The target is a lipoprotein, or possibly one domain of it.

Target sequence: MKKLVLAASIALLTACAAPQQQQINFMPQPVLSKSDIVKGSTFTFVSKDVRSAQYVALVDSGRNNIEPVHAKQNVRIALENALSEQFGSQGFRLTVNSENTLTLEVQEALVNVKHSVFENEMDAKVTLELTAETPKGKLVKSYNGSAKRTAPLSASDEDIEMVLNDVVNLVLKEIANDSELQTYMKDRFHD

Starting binder sequence: LSEGDVVLSITRESSSSERRLSENEREGSSTTKETIIYIDENGALVTEEFTLNVIDRLVDDDD

A model of the two together, with the target as the first chain:
Amino acid sequence: MKKLVLAASIALLTACAAPQQQQINFMPQPVLSKSDIVKGSTFTFVSKDVRSAQYVALVDSGRNNIEPVHAKQNVRIALENALSEQFGSQGFRLTVNSENTLTLEVQEALVNVKHSVFENEMDAKVTLELTAETPKGKLVKSYNGSAKRTAPLSASDEDIEMVLNDVVNLVLKEIANDSELQTYMKDRFHD
Amino acid sequence: LSEGDVVLSITRESSSSERRLSENEREGSSTTKETIIYIDENGALVTEEFTLNVIDRLVDDDD
């Protein structure tokens, strides 16, 4: 409580400039393993961002008034770092020159917000694709997380941030618990 | 959904399927959906529906 007064004072000083486009935090939370599930398996980890745009939300207020919202973080890098930490905690070793690769494709990370007279609707979608590949084959896993939220009145930037990160973290949790992916990587990446 | 919210309803459902695309390729799918209805700290009624769909494709090279 007392610390918020100091933070508000700093924010007022920055508000003397022209209004800035609002940004939200993109904070993927890695799911860390309590035990070393896979020992000695190595792979090269690469990521791509293949989204058509860099914003993470579109706020539709009607009549061609659609405003983009951006993340403070680079979405691809934040996800790459989170997944690197998550896989590392499972006992994998990430290296730069392995024949075995895991490729992250960030295909969607977007919240569509629609306001009506008395409520708002959010439709959040996060699609991550992981391709685990060796010289002898591959496993492609597409993780499609979504959330629909209906609440009264208008959506705040904080609401948008919460829904986006909830869906991202739902996807990260599913990747962490994907026994098919873990078994494939364990069995195929050892060699 | 946060601490202090009053949960009114939680519903979960899931399904899965698998099919072979070719001799060396198969595809699987699973879907989990969760619907939560709750009252937030301001007394507002909130409905959230989460869906997680995982699609996998395994391709083996016999060589």

Every structure and binding outcome described here is a computational prediction, not a measurement.

## Round 1

Binder Phe50 goes to Trp and Asp61 to Gln. Phe50, on the binder's third strand, rests against target Ala147, Asp166, Val167 and Leu170. Asp61, in the loop after that strand, pairs backbone to backbone with target Lys136.

With these mutations, the binder likely ranks above the starting design.

Trp50 keeps the same neighbors except target Leu170, which binder Leu52 also loses, and Gln61 behaves like Asp61. Binder Glu48 no longer sits near the like-charged target Asp166. A larger ring or reduced repulsion may help, but neither mutation is isolated. This variant becomes the template, the best design so far, on which new mutations are made.

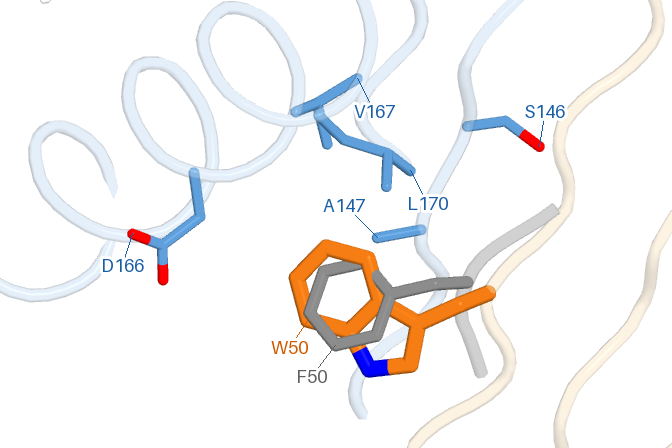
Phe50 to Trp near target Ala147, Asp166, Val167 and Leu170, with the old side chain gray, the new one orange and target residues blue. In every panel, a dashed line is a polar contact in that particular model; some don't hold up in repeat predictions, and the text doesn't count them.

## Round 2

The binder mutations are Val46 to Ile, Glu49 to Lys and Gln61 to Tyr. Val46 lies against target Arg149 and Ala151, while Glu49 and Gln61 make backbone hydrogen bonds with target Lys148 and Lys136, respectively.

Relative to the template, these mutations make the predicted interaction stronger.

Ile46 and Lys49 repeat the old contacts, and binder Trp50 now reaches target Leu170. Tyr61 keeps the backbone bond, hydrogen bonds to target Glu133 and spreads over Pro135 through Lys138. The ring's coverage of this loop is a plausible cause, though the other mutations may contribute. All three enter the template.

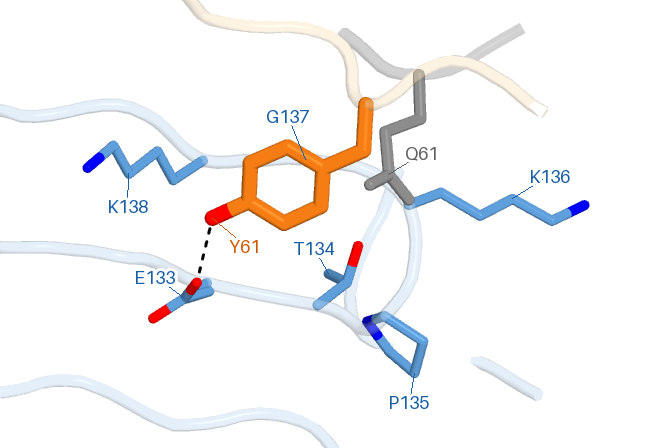
Gln61 to Tyr beside target Glu133 through Lys138.

## Round 3

Binder Glu48 and Leu58, both on the third strand, go to Arg. Glu48 forms a salt bridge with target Arg149, and Leu58 nestles against target Leu139 and Tyr184.

Versus the template, this variant is predicted to be a far weaker binder, and it is dropped.

Arg48 bridges to target Asp166 instead. Arg58 keeps target Tyr184 but loses Leu139 and approaches the positive Arg188. Binder Trp50 also loses target Leu170. Both the broken Arg149 pairing and a charge on a hydrophobic patch could be costly.

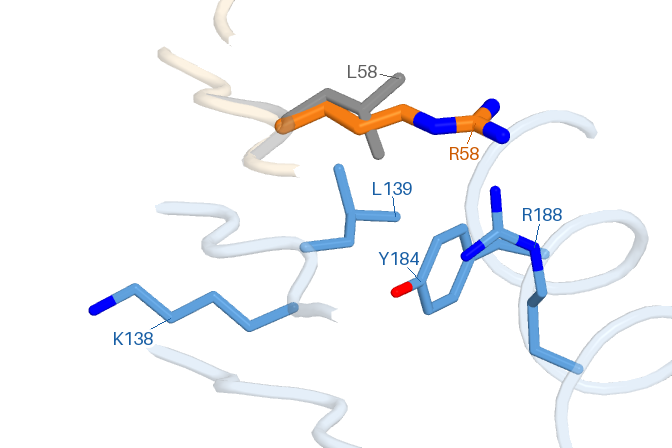
Leu58 to Arg near target Leu139, Tyr184 and Arg188.

## Round 4

Binder Glu48, the partner of target Arg149, goes to Trp, and Asn53 goes to Gln. Asn53 hydrogen bonds to target Asn144 through both backbone and side chain.

With this pair, the binder likely ranks below the template, which stays.

Trp48 touches target Ala147, Arg149, Val163 and Asp166 but cannot form a salt bridge, and binder Trp50 loses target Asp166 and Val167. Gln53 bonds only through its backbone. The new packing apparently fails to repay these losses.

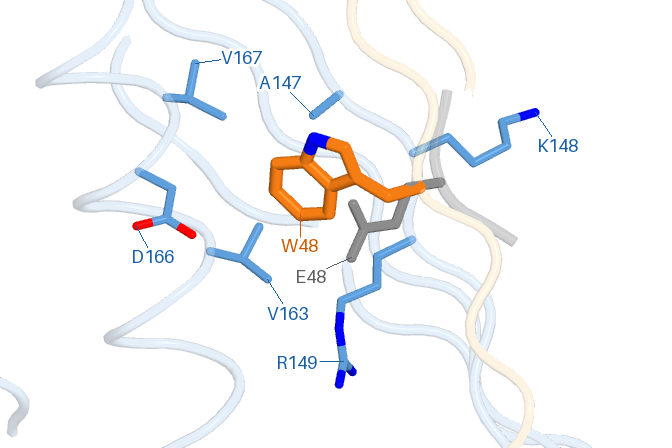
Glu48 to Trp among target Ala147, Arg149, Val163 and Asp166.

## Round 5

The binder mutations are Arg26 to Ile, Leu52 to Ile and Asp56 to Gly. In the template, Arg26 on the second strand only grazes target Glu180. Leu52 leans on target Glu174, and Asp56 lies against target Lys141, near Glu180.

Relative to the template, the modelled interaction is neither stronger nor weaker, so none is kept.

Ile26 has no stable contact, Ile52 meets target Val171 and Glu174, and Gly56 hardly reaches the target. The side chains at 26 and 56 seem dispensable, unless Ile52 offsets their loss.

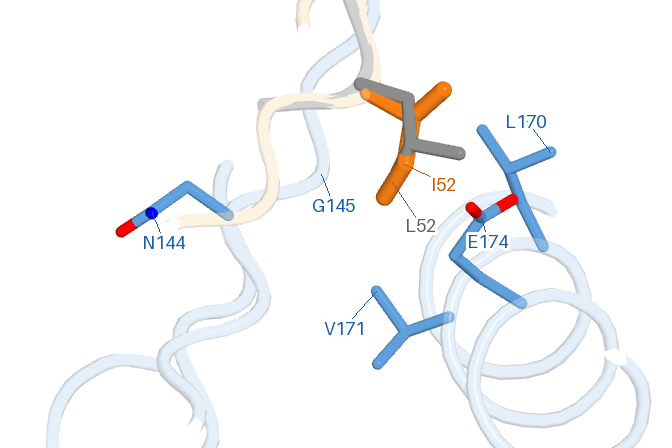
Leu52 to Ile near target Leu170, Val171 and Glu174.

## Round 6

Binder Val54 goes to Glu and Leu58 to Met. Val54 sits against target Tyr143 and Glu174, and Leu58 against target Leu139 and Tyr184.

Versus the template, this variant is expected to be the weaker binder and is set aside.

Met58 preserves the leucine's contacts. Glu54 gains a salt bridge with target Lys141 but lies near the acidic Glu174 and Asp178, and binder Asn53 loses a backbone hydrogen bond to target Asn144. Repulsion at 54 is a plausible cause.

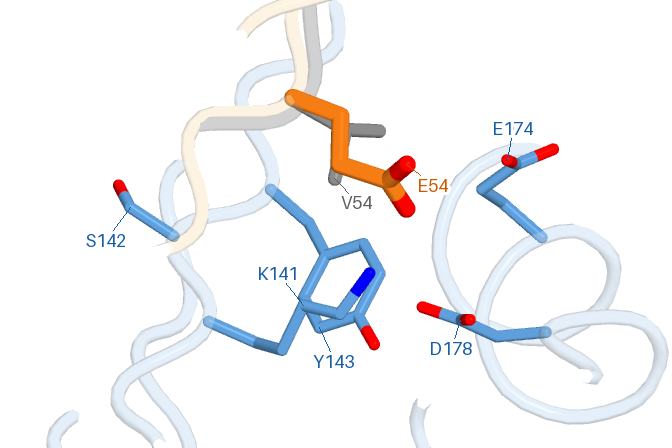
Val54 to Glu among target Lys141, Tyr143, Glu174 and Asp178.

## Round 7

Binder Val54, which contacts target Tyr143 and Glu174, goes to Ile. Binder Asp56, beside target Lys141, goes to Pro.

With these mutations, the binder likely ranks alongside the template, which is retained.

Both new residues keep those contacts. Pro56 removes a negative charge near target Glu180, while binder Asp60 loses its salt bridge with target Arg188. These effects may be small or may cancel.

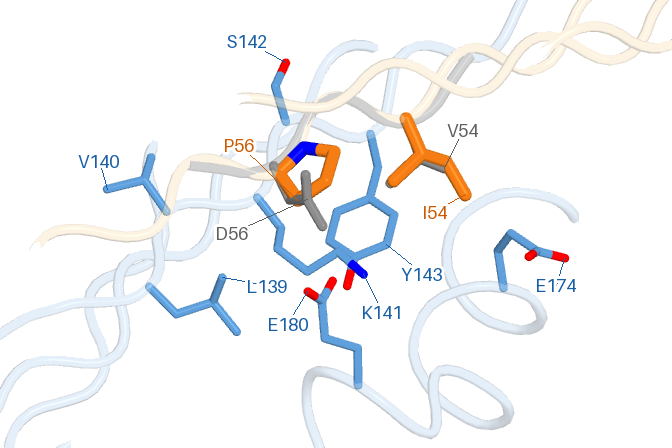
Val54 to Ile and Asp56 to Pro near target Lys141, Tyr143, Glu174 and Glu180.

## Round 8

Binder Arg26 goes to Lys and Ile55 to Tyr. Arg26 is at the fringe of target Glu180, and Ile55 pairs with the backbone of target Ser142.

Relative to the template, predicted binding is about the same, and neither mutation is adopted.

Lys26 makes no lasting contact. Tyr55 keeps the pairing and adds packing against Ser142, while binder Asn53 loses a backbone bond to target Asn144. Position 55 probably contributes mainly through its backbone.

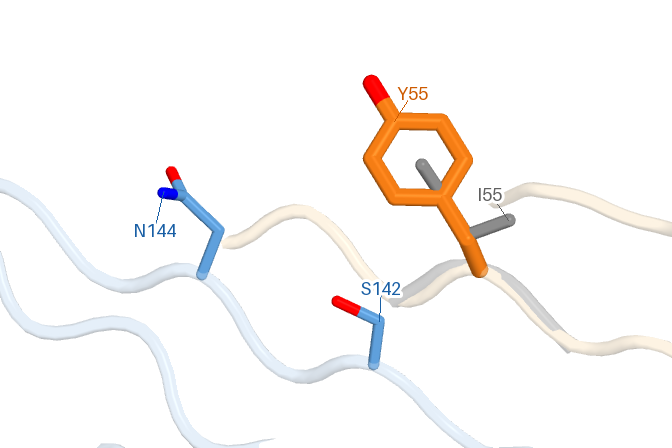
Ile55 to Tyr beside target Ser142 and Asn144.

## Round 9

Binder Asn53, hydrogen bonded to target Asn144, goes to His. Binder Leu58, on target Leu139 and Tyr184, goes to Val.

Versus the template, this variant is predicted to bind about equally well, so the template stands.

His53 keeps only the backbone bonds, the shorter Val58 just brushes its neighbors, and binder Trp50 loses target Leu170. This suggests that neither the Asn53 side-chain bond nor snug packing at 58 is essential.

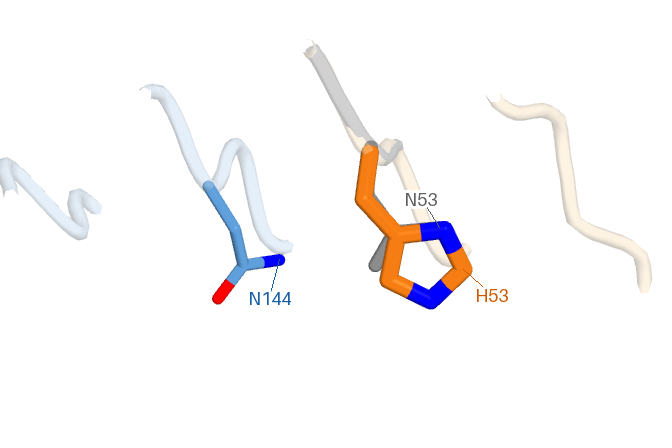
Asn53 to His beside target Asn144.

## Round 10

Binder Arg57 goes to Lys and Asp60 to Glu. Arg57 pairs with the backbone of target Val140, near the positive Lys138, and Asp60 forms a salt bridge with target Arg188.

With both mutations, the binder likely ranks level with the template and does not replace it.

The pairing and salt bridge survive, and Lys57 avoids the close approach to Lys138. Any relief of repulsion seems too small to matter.

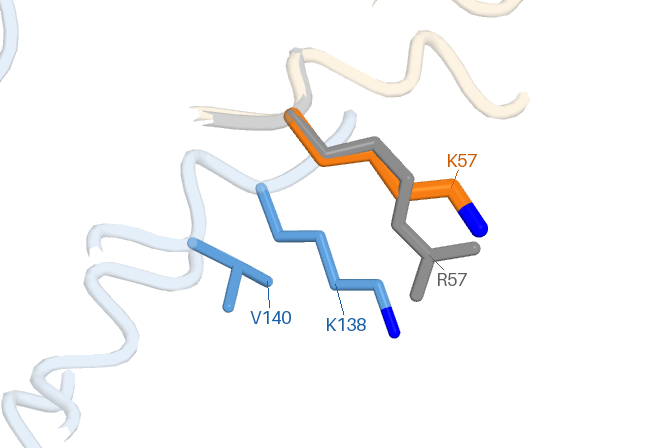
Arg57 to Lys near target Lys138 and Val140.

## Round 11

Binder Leu52 goes to Asn and Val54 to Arg. Both old side chains touch target Glu174, and Val54 also touches Tyr143.

Relative to the template, these mutations weaken the computed interaction and are discarded.

Asn52 hydrogen bonds to Glu174. Arg54 forms salt bridges with target Glu174 and Asp178 but sits near Lys141, and binder Asn53 loses its side-chain bond to target Asn144. Either charge at 54 thus meets a like charge, which may explain why neutral residues suit it. Stripping water from Asn52 could add a penalty.

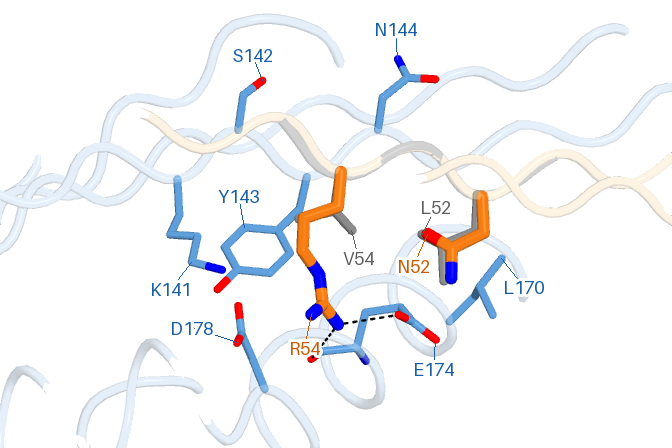
Leu52 to Asn and Val54 to Arg among target Lys141, Tyr143, Glu174 and Asp178.

## Round 12

The binder mutations are Leu52 to Thr, Leu58 to Val and Tyr61 to Asp. On the target, Leu52 contacts Glu174, Leu58 contacts Leu139 and Tyr184, and Tyr61 covers Glu133 and Pro135 through Lys138.

Versus the template, this variant is expected to bind far more weakly and is not kept.

Thr52 touches target Leu170 and hydrogen bonds to Glu174, while Val58 makes only glancing contact. Asp61 holds target Lys136 alone. Since Val58 is tolerated in round 9, suspicion falls on the lost tyrosine ring, perhaps together with polarity at 52.

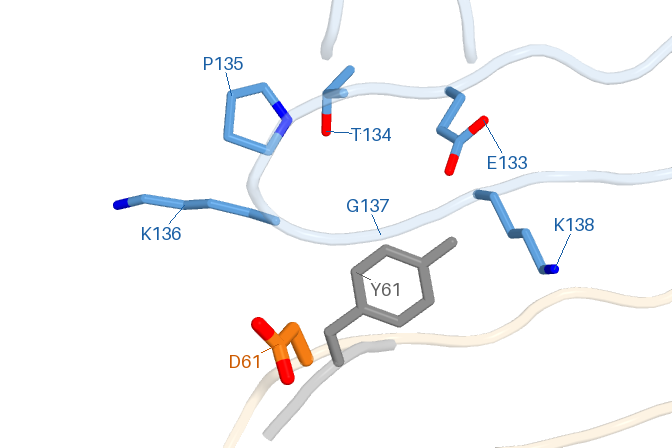
Tyr61 to Asp beside target Glu133 through Lys138.

## Round 13

Binder Leu52 goes to Phe and Val54 to Ile. Both old residues lie against target Glu174, with Val54 also on Tyr143.

With this pair, the binder likely ranks alongside the template, which remains in place.

Phe52 reaches target Tyr143, Asn144, Leu170, Val171 and Glu174, while Ile54 keeps only Tyr143. There appears to be room for larger hydrophobic residues, but the contacts do not explain why wider packing brings no gain.

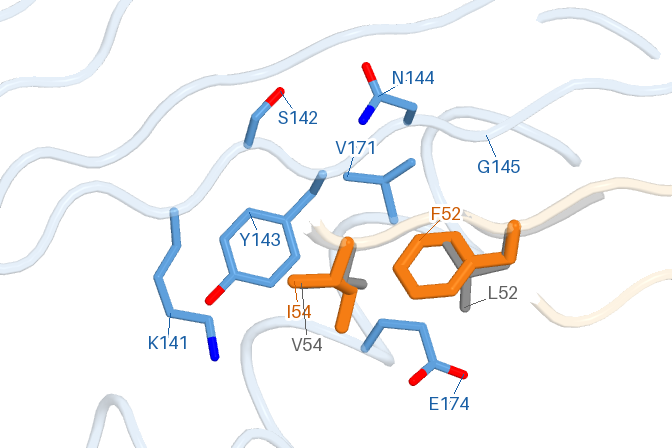
Leu52 to Phe and Val54 to Ile near target Tyr143, Asn144, Val171 and Glu174.

## Round 14

Binder Leu45 and Asp60 both go to Thr. Leu45 skims target Thr150 through Pro152, and Asp60 pairs with target Arg188.

Relative to the template, the mutations leave predicted binding about unchanged and are not carried forward.

Thr45 stays peripheral, and Thr60 gives up the salt bridge, only grazing target Lys136 and Gly137. As in round 7, that bridge looks optional.

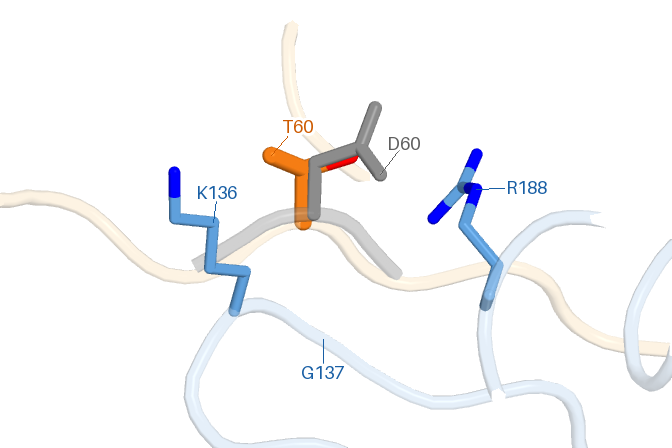
Asp60 to Thr with target Lys136, Gly137 and Arg188.

## Round 15

Binder Glu48, salt-bridged to target Arg149, goes to Lys. Binder Leu52, resting on target Glu174, goes to Asn.

Versus the template, this variant is modelled as a much weaker binder and is dropped.

Lys48 bridges to target Asp166 but lies against the like-charged Arg149, and Asn52 scarcely engages the target. As in round 3, pairing with Asp166 does not rescue a variant with a positive residue at 48. Lost hydrophobic contact at 52 may share the blame.

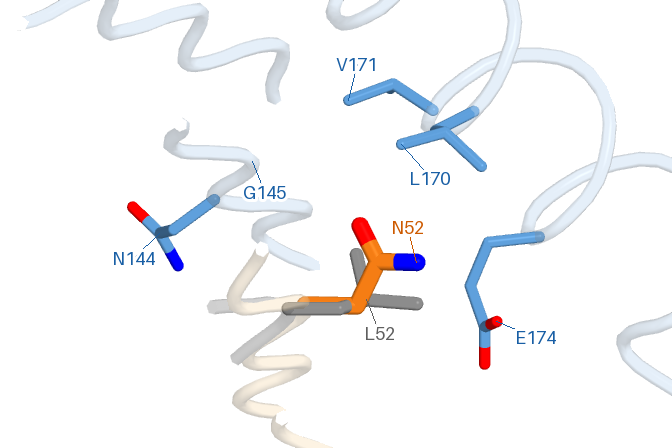
Leu52 to Asn near target Asn144, Gly145, Leu170 and Glu174.

## Round 16

The binder mutations are Asp56 to Phe, Leu58 to Val and Asp60 to Glu. On the target, Asp56 touches Lys141, Leu58 touches Leu139 and Tyr184, and Asp60 bridges to Arg188.

With these mutations, the binder likely ranks even with the template, and none is kept.

Phe56 lies across target Leu139, Lys141 and Glu180, Val58 loses most of its packing, and Glu60 keeps the bridge. Position 56 again appears permissive.

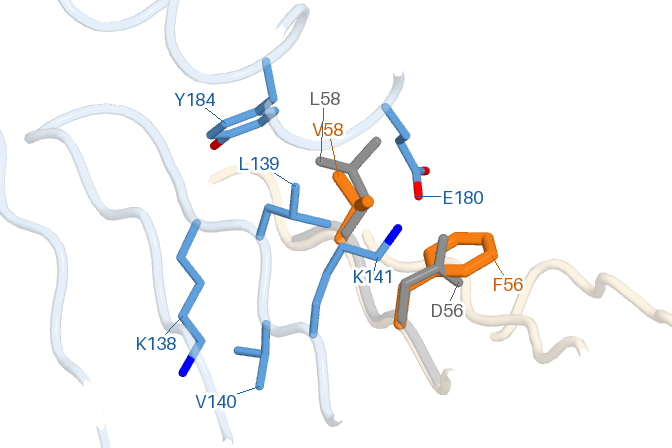
Asp56 to Phe and Leu58 to Val near target Leu139, Lys141, Glu180 and Tyr184.

## The best design and what the predictions favor

The best design is the round 2 variant, carrying Val46 to Ile, Glu49 to Lys, Phe50 to Trp and Asp61 to Tyr. It ranks above the start, and its interface is predicted with confidence.

Final sequence: LSEGDVVLSITRESSSSERRLSENEREGSSTTKETIIYIDENGALITEKWTLNVIDRLVDYDD

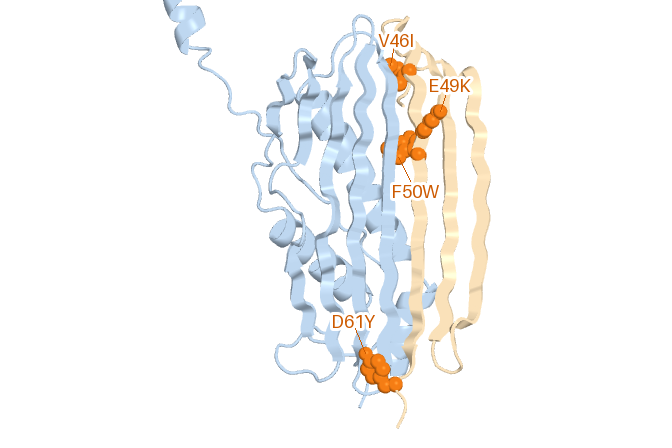
The final complex, with the target pale blue, the binder pale orange and side chains that differ from the start as orange spheres.

The predictions favor a long binder strand and its adjoining loop, paired with the target's backbone from Thr150 to Lys136 through the odd-numbered binder positions from 47 to 61. Side-chain preferences are inferences, because no mutation is tested alone.

On the binder, the favored pattern is Tyr at 61 to cover the target's Pro135 loop, Trp at 50 against the helix around target Val167, and Glu at 48 opposite target Arg149. Hydrophobic residues suit 46, 52, 54 and 58, with some freedom in size. Positions 26, 45, 53, 55, 56, 57 and 60 accept substitutions without evident gain.

The predictions argue against positive or bulky replacements for binder Glu48, small polar residues at 52, either charge at 54, Arg at 58 and Asp at 61. They favor preserving hydrophobic packing and the Arg149 pairing over trading them for new salt bridges, especially where a like charge lies next to the new partner.